# A minibinder against an archaeal phosphoribosyltransferase domain

The surface covered by this binder consists of an exposed β-strand edge and a largely hydrophobic patch formed by neighbouring helices. It belongs to a phosphoribosyltransferase domain-containing protein from an unclassified Candidatus Bathyarchaeota archaeon. All structures here were predicted, and every verdict on binding was computed from them rather than measured.

Target sequence: MKIVEWDEYTTLLDKLNESIQLRSFDGIVAIGRGGCIIGAFLASKLGLPTFYPVFVRHVGRGNNVRIVAHDTISSFMNTLAQTEFLQGNFLVVDDWLCEGRAMEFILDRMPKGASVTTMVMFNRKGSEFKPDYVGEYLEEEEREIMFPYDALG

Starting binder, 70 residues: GIPITLKLLKKEKNSVEIKANDFIFRIVSDEKGEKIVNVKVLSFDLKNIVHFMEIAREAVEEAKKIFKEQ

Predicted starting complex, target first:
């Protein structure tokens, strides 16, 4: 298990922001709690007006894990289909890509007219999905990360 | 938790905009419930943004109250 402290986390945030400074995006799609924190940071740095939080759940065990929309536990959900901005360049962000299931679920549901760029803070070397921007790669055996905000409850 | 200040900015038949701390949430309501459509970030402070989930939950609860009073 990798433990990420605030100093490493903020260094990687700055690295991700620097990697896209020459790019132009119409919006940021933020996956889960971690994606929303990174997405809010990048939205602020890039001067974007909004970001779009998306929440999913992992269902099942072992090799039969599936992704579903988070619709029964939270008092809020977001859908990509409810806006007039169905076209344009979108940055899709998560904090950790181990297998890529959540990222693939979201990409399959993006509007067909959207151009998508993908970003994660950490990527496991064994994943089949390859994000466009990666903060740091972790070894294939690494399957768990504790982020500094995980201790906040 | 952290202190959360809520302010209704705009109300329409099936949507509201609620300012909660440094965020503006656009929340829509239909027969399936209340959903966050998008979020505007007014200012960035990492110490505040890490509480995003708690802030978002409070914004949705406020939206539920507003729609219930209709």
């Amino acid at each position: 298990m990798k433990i990420v402290e605030w100093d490493e986390y903020t260094t990687l945030l700055d690295k991700l922001n620097e990697s896209i400074q020459l790019r132009s995006f119409d919006g940021i799609v933020a996956i889960g709690r971690g994606g929303c924190i990174i997405g809010a940071f990048l939205a602020s740095k890039l001067g974007l007006p909004t970001f779009y939080p998306v929440f999913v759940r992992h269902v099942g065990r072992g090799n039969n894990v599936r992704i579903v929309a988070h619709d029964t536990i939270s008092s809020f959900m977001n859908t990509l289909a409810q806006t007039e901005f169905l076209q344009g360049n979108f940055l899709v962000v998560d904090d950790w890509l181990c297998e890529g299931r959540a990222m693939e679920f979201i990409l399959d549901r993006m509007p067909k007219g959207a151009s998508v760029t993908t970003m994660v803070m950490f990527n496991r070397k064994g994943s089949e999905f390859k994000p466009d921007y990666v903060g740091e790669y972790l070894e294939e055996e690494e399957r768990e990360i504790m982020f500094p905000y995980d201790a906040l409850g | 938790g952290i202190p959360i200040t809520l302010k209704l900015l705009k109300k329409e038949k099936n949507s509201v905009e609620i300012k909660a701390n440094d965020f503006i949430f656009r929340i829509v309501s239909d027969e399936k419930g209340e959903k966050i459509v998008n979020v505007k970030v007014l200012s960035f402070d990492l110490k505040n943004i890490v509480h995003f989930m708690e802030i978002a939950r409070e914004a949705v609860e406020e939206a539920k109250k507003i729609f219930k009073e209709q």

In the starting model, the binder's fourth strand lay along target residues Thr50 to Pro53, with binder Val39 hydrogen-bonded to Phe51, backbone to backbone. The following loop and helix placed binder Phe44, Leu46, Ile49, Val50 and Phe52 on the helical patch, among target Trp6, Leu13, Cys36, Ile37, Ala40 and Phe41.

Each trial edited the binder and was compared with the reference, the best design up to that point.

## Trial 1: I36L/K40I/A56D

With I36L/K40I/A56D, the predicted association with the target deteriorated sharply. On the binder's fourth strand, Ile36 had rested against target Pro53 and Phe76, and Lys40 against Thr50; helical Ala56 had no lasting partner. The variant could not be placed reliably on the target. Reshaping the strand's side chains or adding a charge to the helix might each have been responsible.

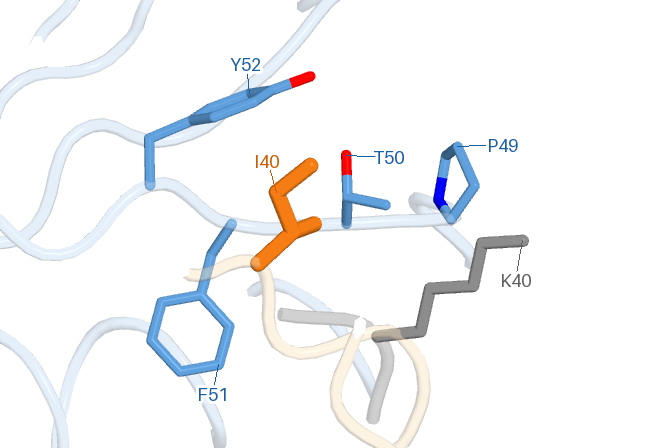
K40I beside target Thr50 and Phe51, with the old side chain gray, the new one orange and target residues blue. The close-ups each come from a single predicted structure, whose polar contacts are dashed; only those that persist from model to model count as bonds in the text.

## Trial 2: V39H

The V39H variant's predicted affinity sank far below that of the reference. Besides pairing with the target backbone, binder Val39 had fitted its side chain against Phe51 and Pro53. With histidine, no dependable complex emerged. Valine is compact, nonpolar and well suited to strands, so a larger, polar ring probably matched this spot poorly.

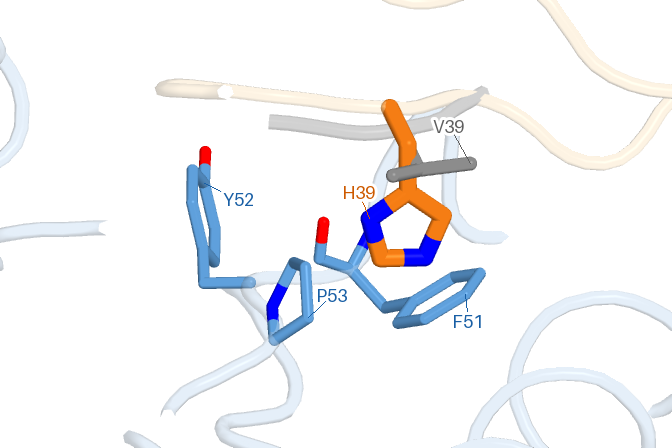
V39H with target Phe51, Tyr52 and Pro53.

## Trial 3: N38S

There was reason to expect that N38S made binding much weaker. Binder Asn38 had lain between target Thr50 and Tyr52, along the paired strand, and the serine variant had no well-defined binding position. Serine is also polar but is shorter, which suggests that the reach of the asparagine mattered.

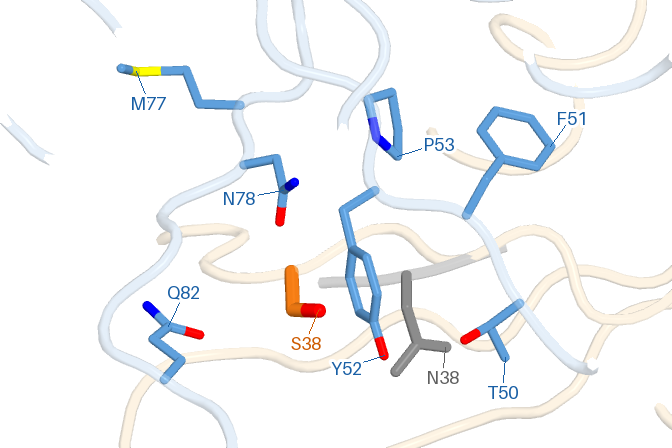
N38S near target Thr50, Tyr52 and Gln82.

## Trial 4: K40M/L46M

With the reference as the baseline, K40M/L46M greatly lowered the computed affinity. Binder Lys40 had touched target Thr50, while Leu46, early in the helix, had nestled against Trp6 and Leu13. The modelled complex became too uncertain to read. Methionine removed a charge at one site and replaced a branched side chain with a more flexible one at the other, and either could have been costly.

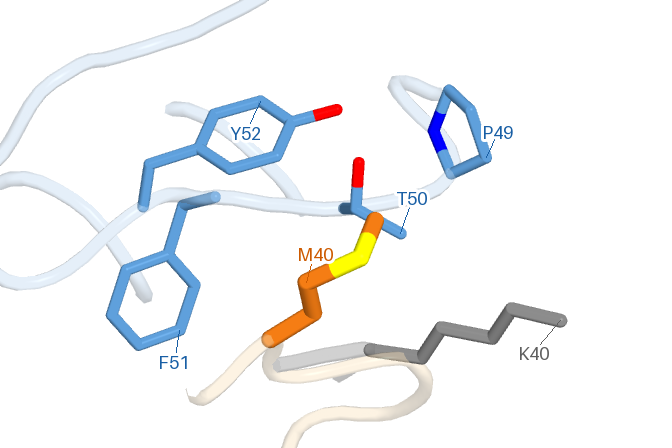
K40M beside target Pro49, Thr50 and Phe51.

## Trial 5: F44W/I49G

In terms of predicted binding, F44W/I49G was a long step backward. Binder Phe44, in the loop, had covered target Ala40, Phe41 and Ser44, and helical Ile49 had met Ile37 and Ala40. No convincing arrangement was found for the variant. Tryptophan may have crowded the loop, while glycine removed a hydrophobic side chain and tends to loosen helices.

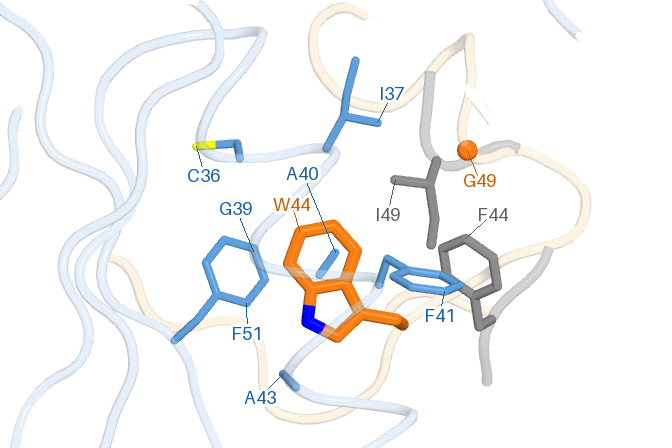
F44W/I49G with target Ile37, Ala40 and Phe41.

## Trial 6: E34A/N38L/V39Q

The E34A/N38L/V39Q variant was expected to bind far more weakly than the reference. Binder Glu34 had only grazed target Ser75 and Phe76, whereas Asn38 and Val39 had engaged the stretch from Thr50 to Pro53. The variant's placement was unresolved. Swapping the polar and nonpolar character of these two neighbours is a plausible cause, since each had already proved sensitive on its own.

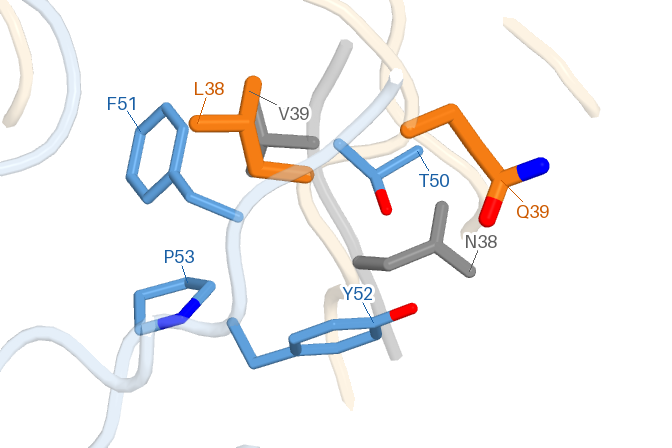
N38L/V39Q along target Thr50 to Pro53.

## Trial 7: E34D/V37H

With E34D/V37H, the modelled association deteriorated severely, and no trustworthy complex remained. Both binder strand residues had been marginal, Glu34 brushing target Ser75 and Phe76, and Val37 brushing Tyr52. Such light contacts do not explain the loss, although both replacements are generally less favorable in a β-strand.

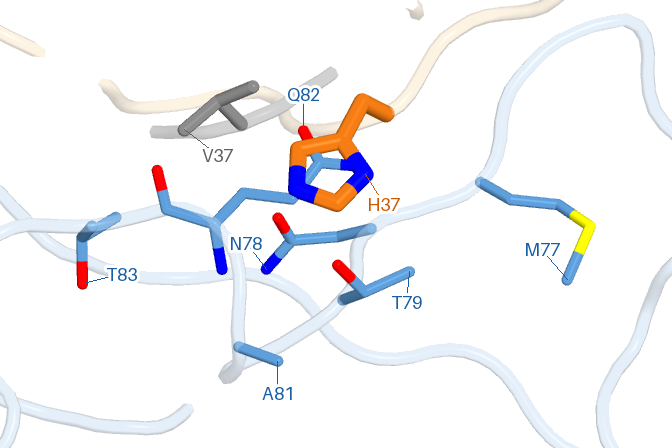
V37H near target Asn78, Thr79 and Gln82.

## Trial 8: K35L/F44D

The K35L/F44D variant's predicted affinity rose above that of the reference. Binder Asp44 gave up the phenylalanine's contacts with target Ala40 and Phe41, but formed a salt bridge with Lys45 and a backbone hydrogen bond to Ser44. On the strand, binder position 35 moved from skimming target Thr79 and Gln82 to skimming Ser75 and Phe76. Binder Ile36, Val41 and Phe52 gained contacts with target Thr79, Ser44 and Pro53, respectively, while Lys40 drew away from Thr50.

An acid paired with lysine at the rim of the hydrophobic patch is an attractive explanation, though neither edit was tested alone. Both were carried forward.

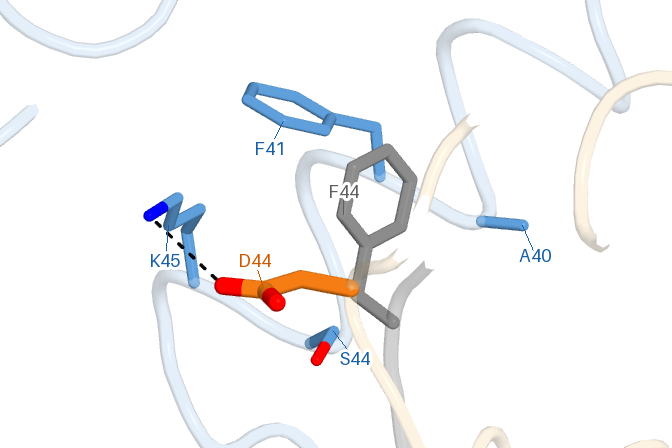
F44D with target Ala40, Phe41, Ser44 and Lys45.

## Trial 9: D44G/V50F/F52V

There was reason to expect that D44G/V50F/F52V weakened binding drastically. Glycine removed the binder's salt bridge to target Lys45. In the binder helix, Val50 had sat among target Trp6, Ile37 and Leu152, and Phe52 against Cys36, Phe51 and Pro53. The variant found no secure position. Exchanging the small and large side chains preserved their combined hydrophobicity, but may have overfilled one site and left a gap at the other.

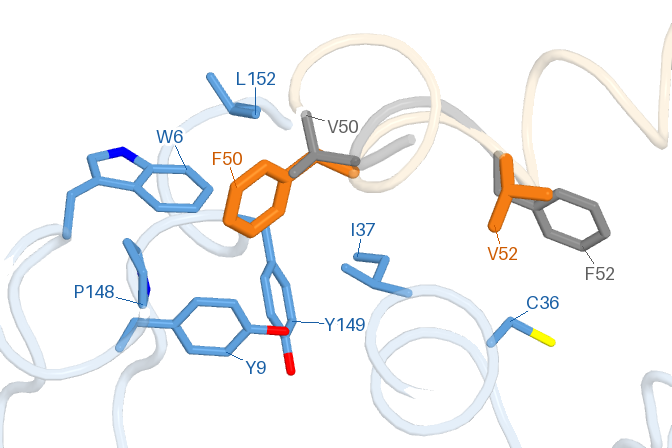
V50F/F52V with target Trp6, Cys36, Ile37 and Leu152.

## Trial 10: M53E

Measured against the reference in the calculation, M53E raised the predicted affinity. Binder Glu53 lay against target Arg33 and Phe55, just as methionine had. Farther along the helix, binder Arg57 reached target Thr72 and Val60 reached Ile73. A negative charge near Arg33 may have helped, although no salt bridge was seen, as may the longer run of helix contacts. The edit was kept.

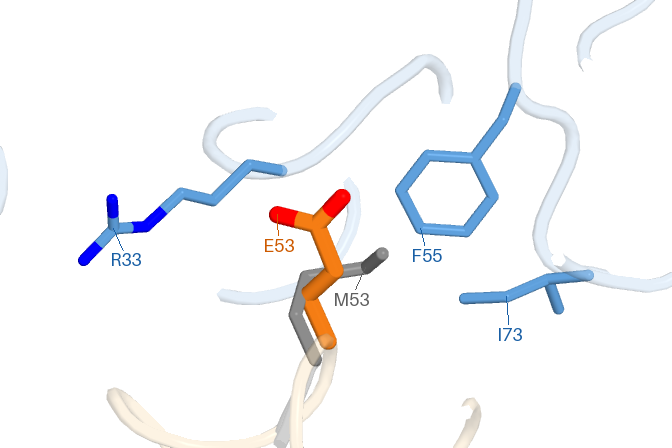
M53E with target Arg33, Phe55 and Ile73.

## Trial 11: N38H/S43I/R57N

In terms of computed binding, N38H/S43I/R57N was a major step backward. Binder His38 still touched target Tyr52, but lacked the hydrogen bond that asparagine now made to it, and lost Thr50. In the binder loop, Ile43 gave up serine's faint contact with target Ser44. Binder Asn57 lost arginine's hydrogen bond to target Thr72 and only brushed Ile73, which binder Val60 no longer reached. The damage could have come from the strand, the helix or both.

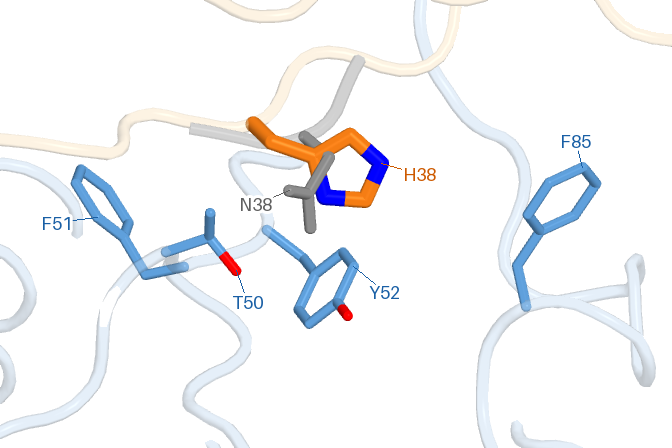
N38H with target Thr50, Phe51 and Tyr52.

## Trial 12: V37A/L46R/E53Q

The V37A/L46R/E53Q variant was predicted to bind much more weakly than the reference, with no credible complex to inspect. Binder Val37 had lightly touched target Tyr52, Pro53 and Ser74, and Glu53 had adjoined Arg33 and Phe55. The edits shortened the first and neutralized the second. Putting arginine where binder Leu46 had met target Trp6 and Leu13 seems especially unfavorable, but its share of the loss is unknown.

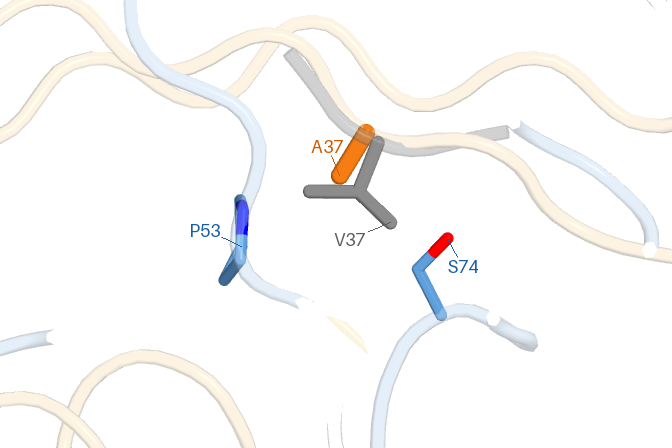
V37A beside target Pro53 and Ser74.

## Trial 13: D22I/D30N/N48M

With D22I/D30N/N48M, the predicted association improved. Binder positions 22, in a loop, and 48, in the helix, had no persistent target contact before or after. Asn30, on the binder's third strand, came just within reach of target Thr79. Binder Val39 added a backbone hydrogen bond to target Thr50 as Asn38 lost its packing there. These small shifts do not clearly account for the gain, which may have been indirect. All three edits were retained.

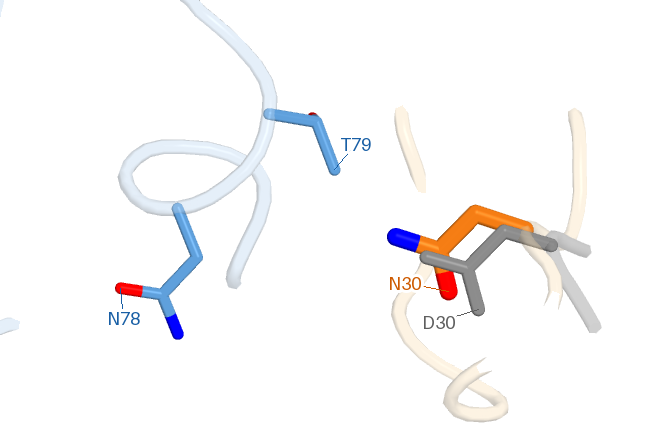
D30N near target Asn78 and Thr79.

## Trial 14: L46Q/V50M/R57A

The L46Q/V50M/R57A variant's computed affinity fell well below that of the reference. Binder Gln46 kept target Trp6 but exchanged Leu13 for Phe41. Binder Met50 also kept Trp6, but left Ile37 and Leu152 for Tyr149. Binder Ala57 lost target Thr72 and only grazed Phe76, which Val60 now contacted. Meanwhile, binder Val41 and Asp44 loosened their hold on target Ser44 and Lys45. The helix and loop appear to have shifted, perhaps because the longer side chains fitted the patch less closely.

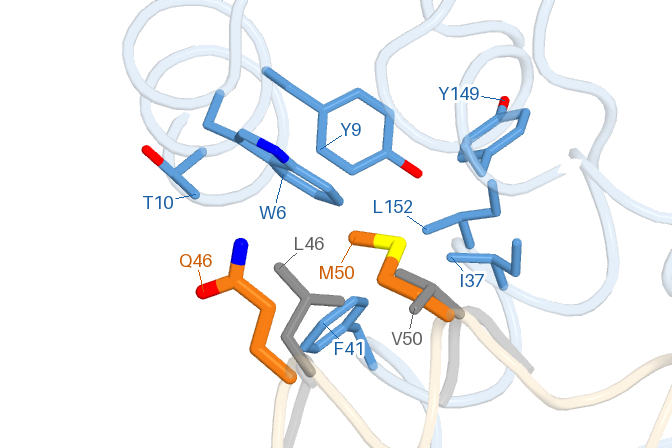
V50M/L46Q with target Trp6, Ile37, Phe41, Tyr149 and Leu152.

## Trial 15: K32D/I36G/R57E

There was reason to expect that K32D/I36G/R57E made binding stronger. Binder position 32, in a loop, stayed clear of the target. Gly36 gave up isoleucine's packing on target Phe76 and Thr79 and lay lightly against Asn78, Thr79 and Gln82. Around it, binder Glu34 and Val37 gained backbone hydrogen bonds to target Asn78 and Thr79, respectively, and Asn30 settled against Asn78. In the helix, binder Glu57 met target Ile73 where arginine had met Thr72, and Glu53 lost Phe55.

Removing a side chain may have let the binder strand approach closely enough for these bonds, although the two charge reversals could also have contributed. This variant became the reference.

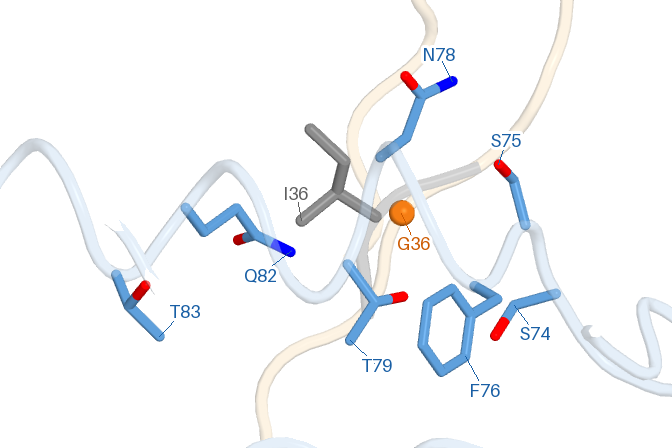
I36G with target Phe76, Asn78, Thr79 and Gln82.

## Trial 16: K40F

Relative to the reference, K40F lowered the predicted affinity. Binder Lys40 had only skimmed target Pro49 and Thr50. Phenylalanine packed against Pro49, and binder Glu53 regained target Phe55. At the strand's other end, however, binder Leu35 lost its backbone pairing with target Ser75, and both Asn30 and Glu34 lost Asn78. The local hydrophobic contact apparently did not repay the loss of these distant interactions.

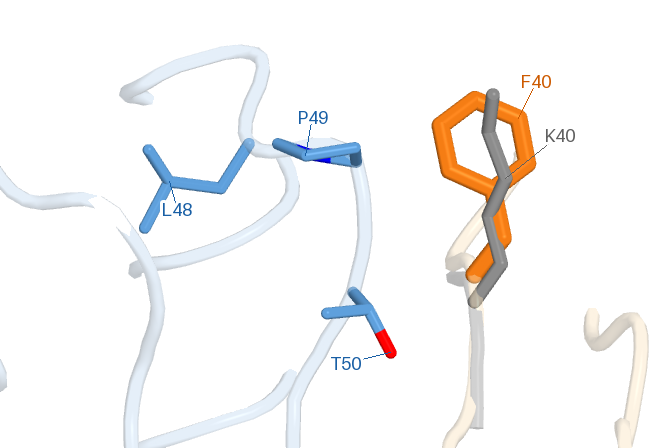
K40F beside target Leu48, Pro49 and Thr50.

## Trial 17: I49P/K64E

In terms of modelled binding, I49P/K64E was a large step backward, leaving the binder's position uncertain. Binder Ile49 had covered target Ile37, Ala40 and Phe41, whereas Lys64, far along the helix, had no regular partner. Proline is the likelier cause, since it offers less nonpolar reach and can distort a helix, but it was not tested separately.

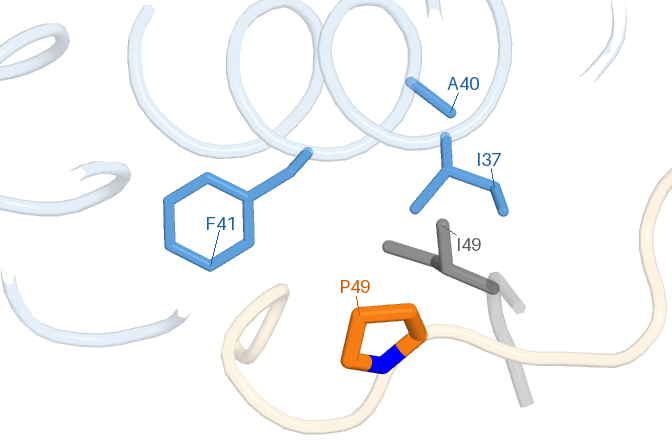
I49P with target Ile37, Ala40 and Phe41.

## Trial 18: R26N/G36P/N38S

The R26N/G36P/N38S variant was expected to bind more weakly than the reference. On the binder's third strand, Asn26 lost arginine's slight contact with target Gln82. Binder Pro36 brushed target Pro53 instead of the Asn78 to Gln82 region. Binder Ser38 kept target Tyr52 but lacked asparagine's hydrogen bonds to Thr50 and Gln82. Binder Asn30, Leu35 and Val37 also lost their links to target Asn78, Ser75 and Pro53, respectively. Serine's short reach and proline's constrained backbone may both have disturbed the strand.

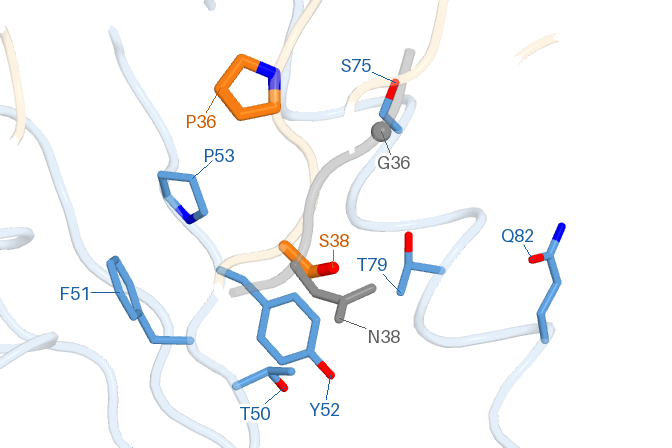
N38S/G36P with target Thr50, Tyr52, Pro53, Thr79 and Gln82.

## The final design

The best design came from trial 15 and carried D22I/D30N/K32D/K35L/I36G/F44D/N48M/M53E/R57E. Its interface was modelled with confidence, and its predicted binding was far better than that of the starting binder.

Final sequence: GIPITLKLLKKEKNSVEIKANIFIFRIVSNEDGELGVNVKVLSDDLKMIVHFEEIAEEAVEEAKKIFKEQ

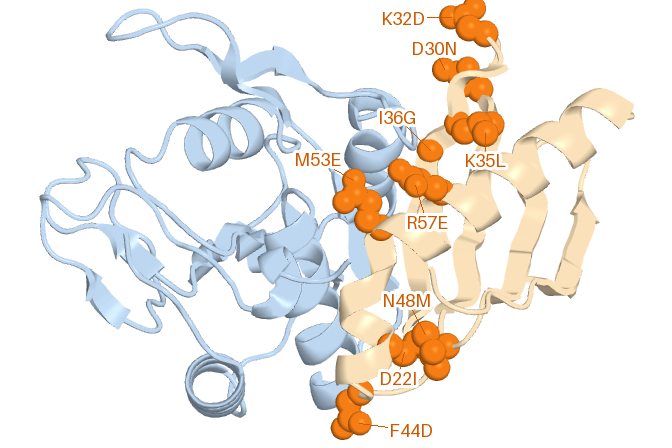
The final complex, with the target pale blue, the binder pale orange and side chains that differ from the start shown as orange spheres.

## What this target wants from a binder

The predictions favor a binder strand held by backbone hydrogen bonds, from positions 34 to 37 to the target's Ser75 to Gln82 region, and from position 39 to Thr50 and Phe51. Single edits supported a compact, nonpolar valine at binder 39 over histidine, asparagine at 38 over serine, and lysine at 40 over phenylalanine. Glycine at 36 accompanied a more extensively bonded strand.

On the helical patch, the favored designs kept branched hydrophobic residues at binder 41, 46, 49 and 50, facing target Trp6, Leu13, Ile37 and Ala40, with Phe52 against target Cys36, Phe51 and Pro53. Acids were favored around this core: binder Asp44 paired with target Lys45, while Glu53 and Glu57 ended up beside Ile73. Of these, only Glu53 was tested alone.

The predictions argue against polar or resized side chains in the hydrophobic core, glycine or proline at binder 49, and added bulk that costs the strand its hydrogen bonds. Most of these warnings rest on combined edits, so they apply more firmly to regions than to individual residues.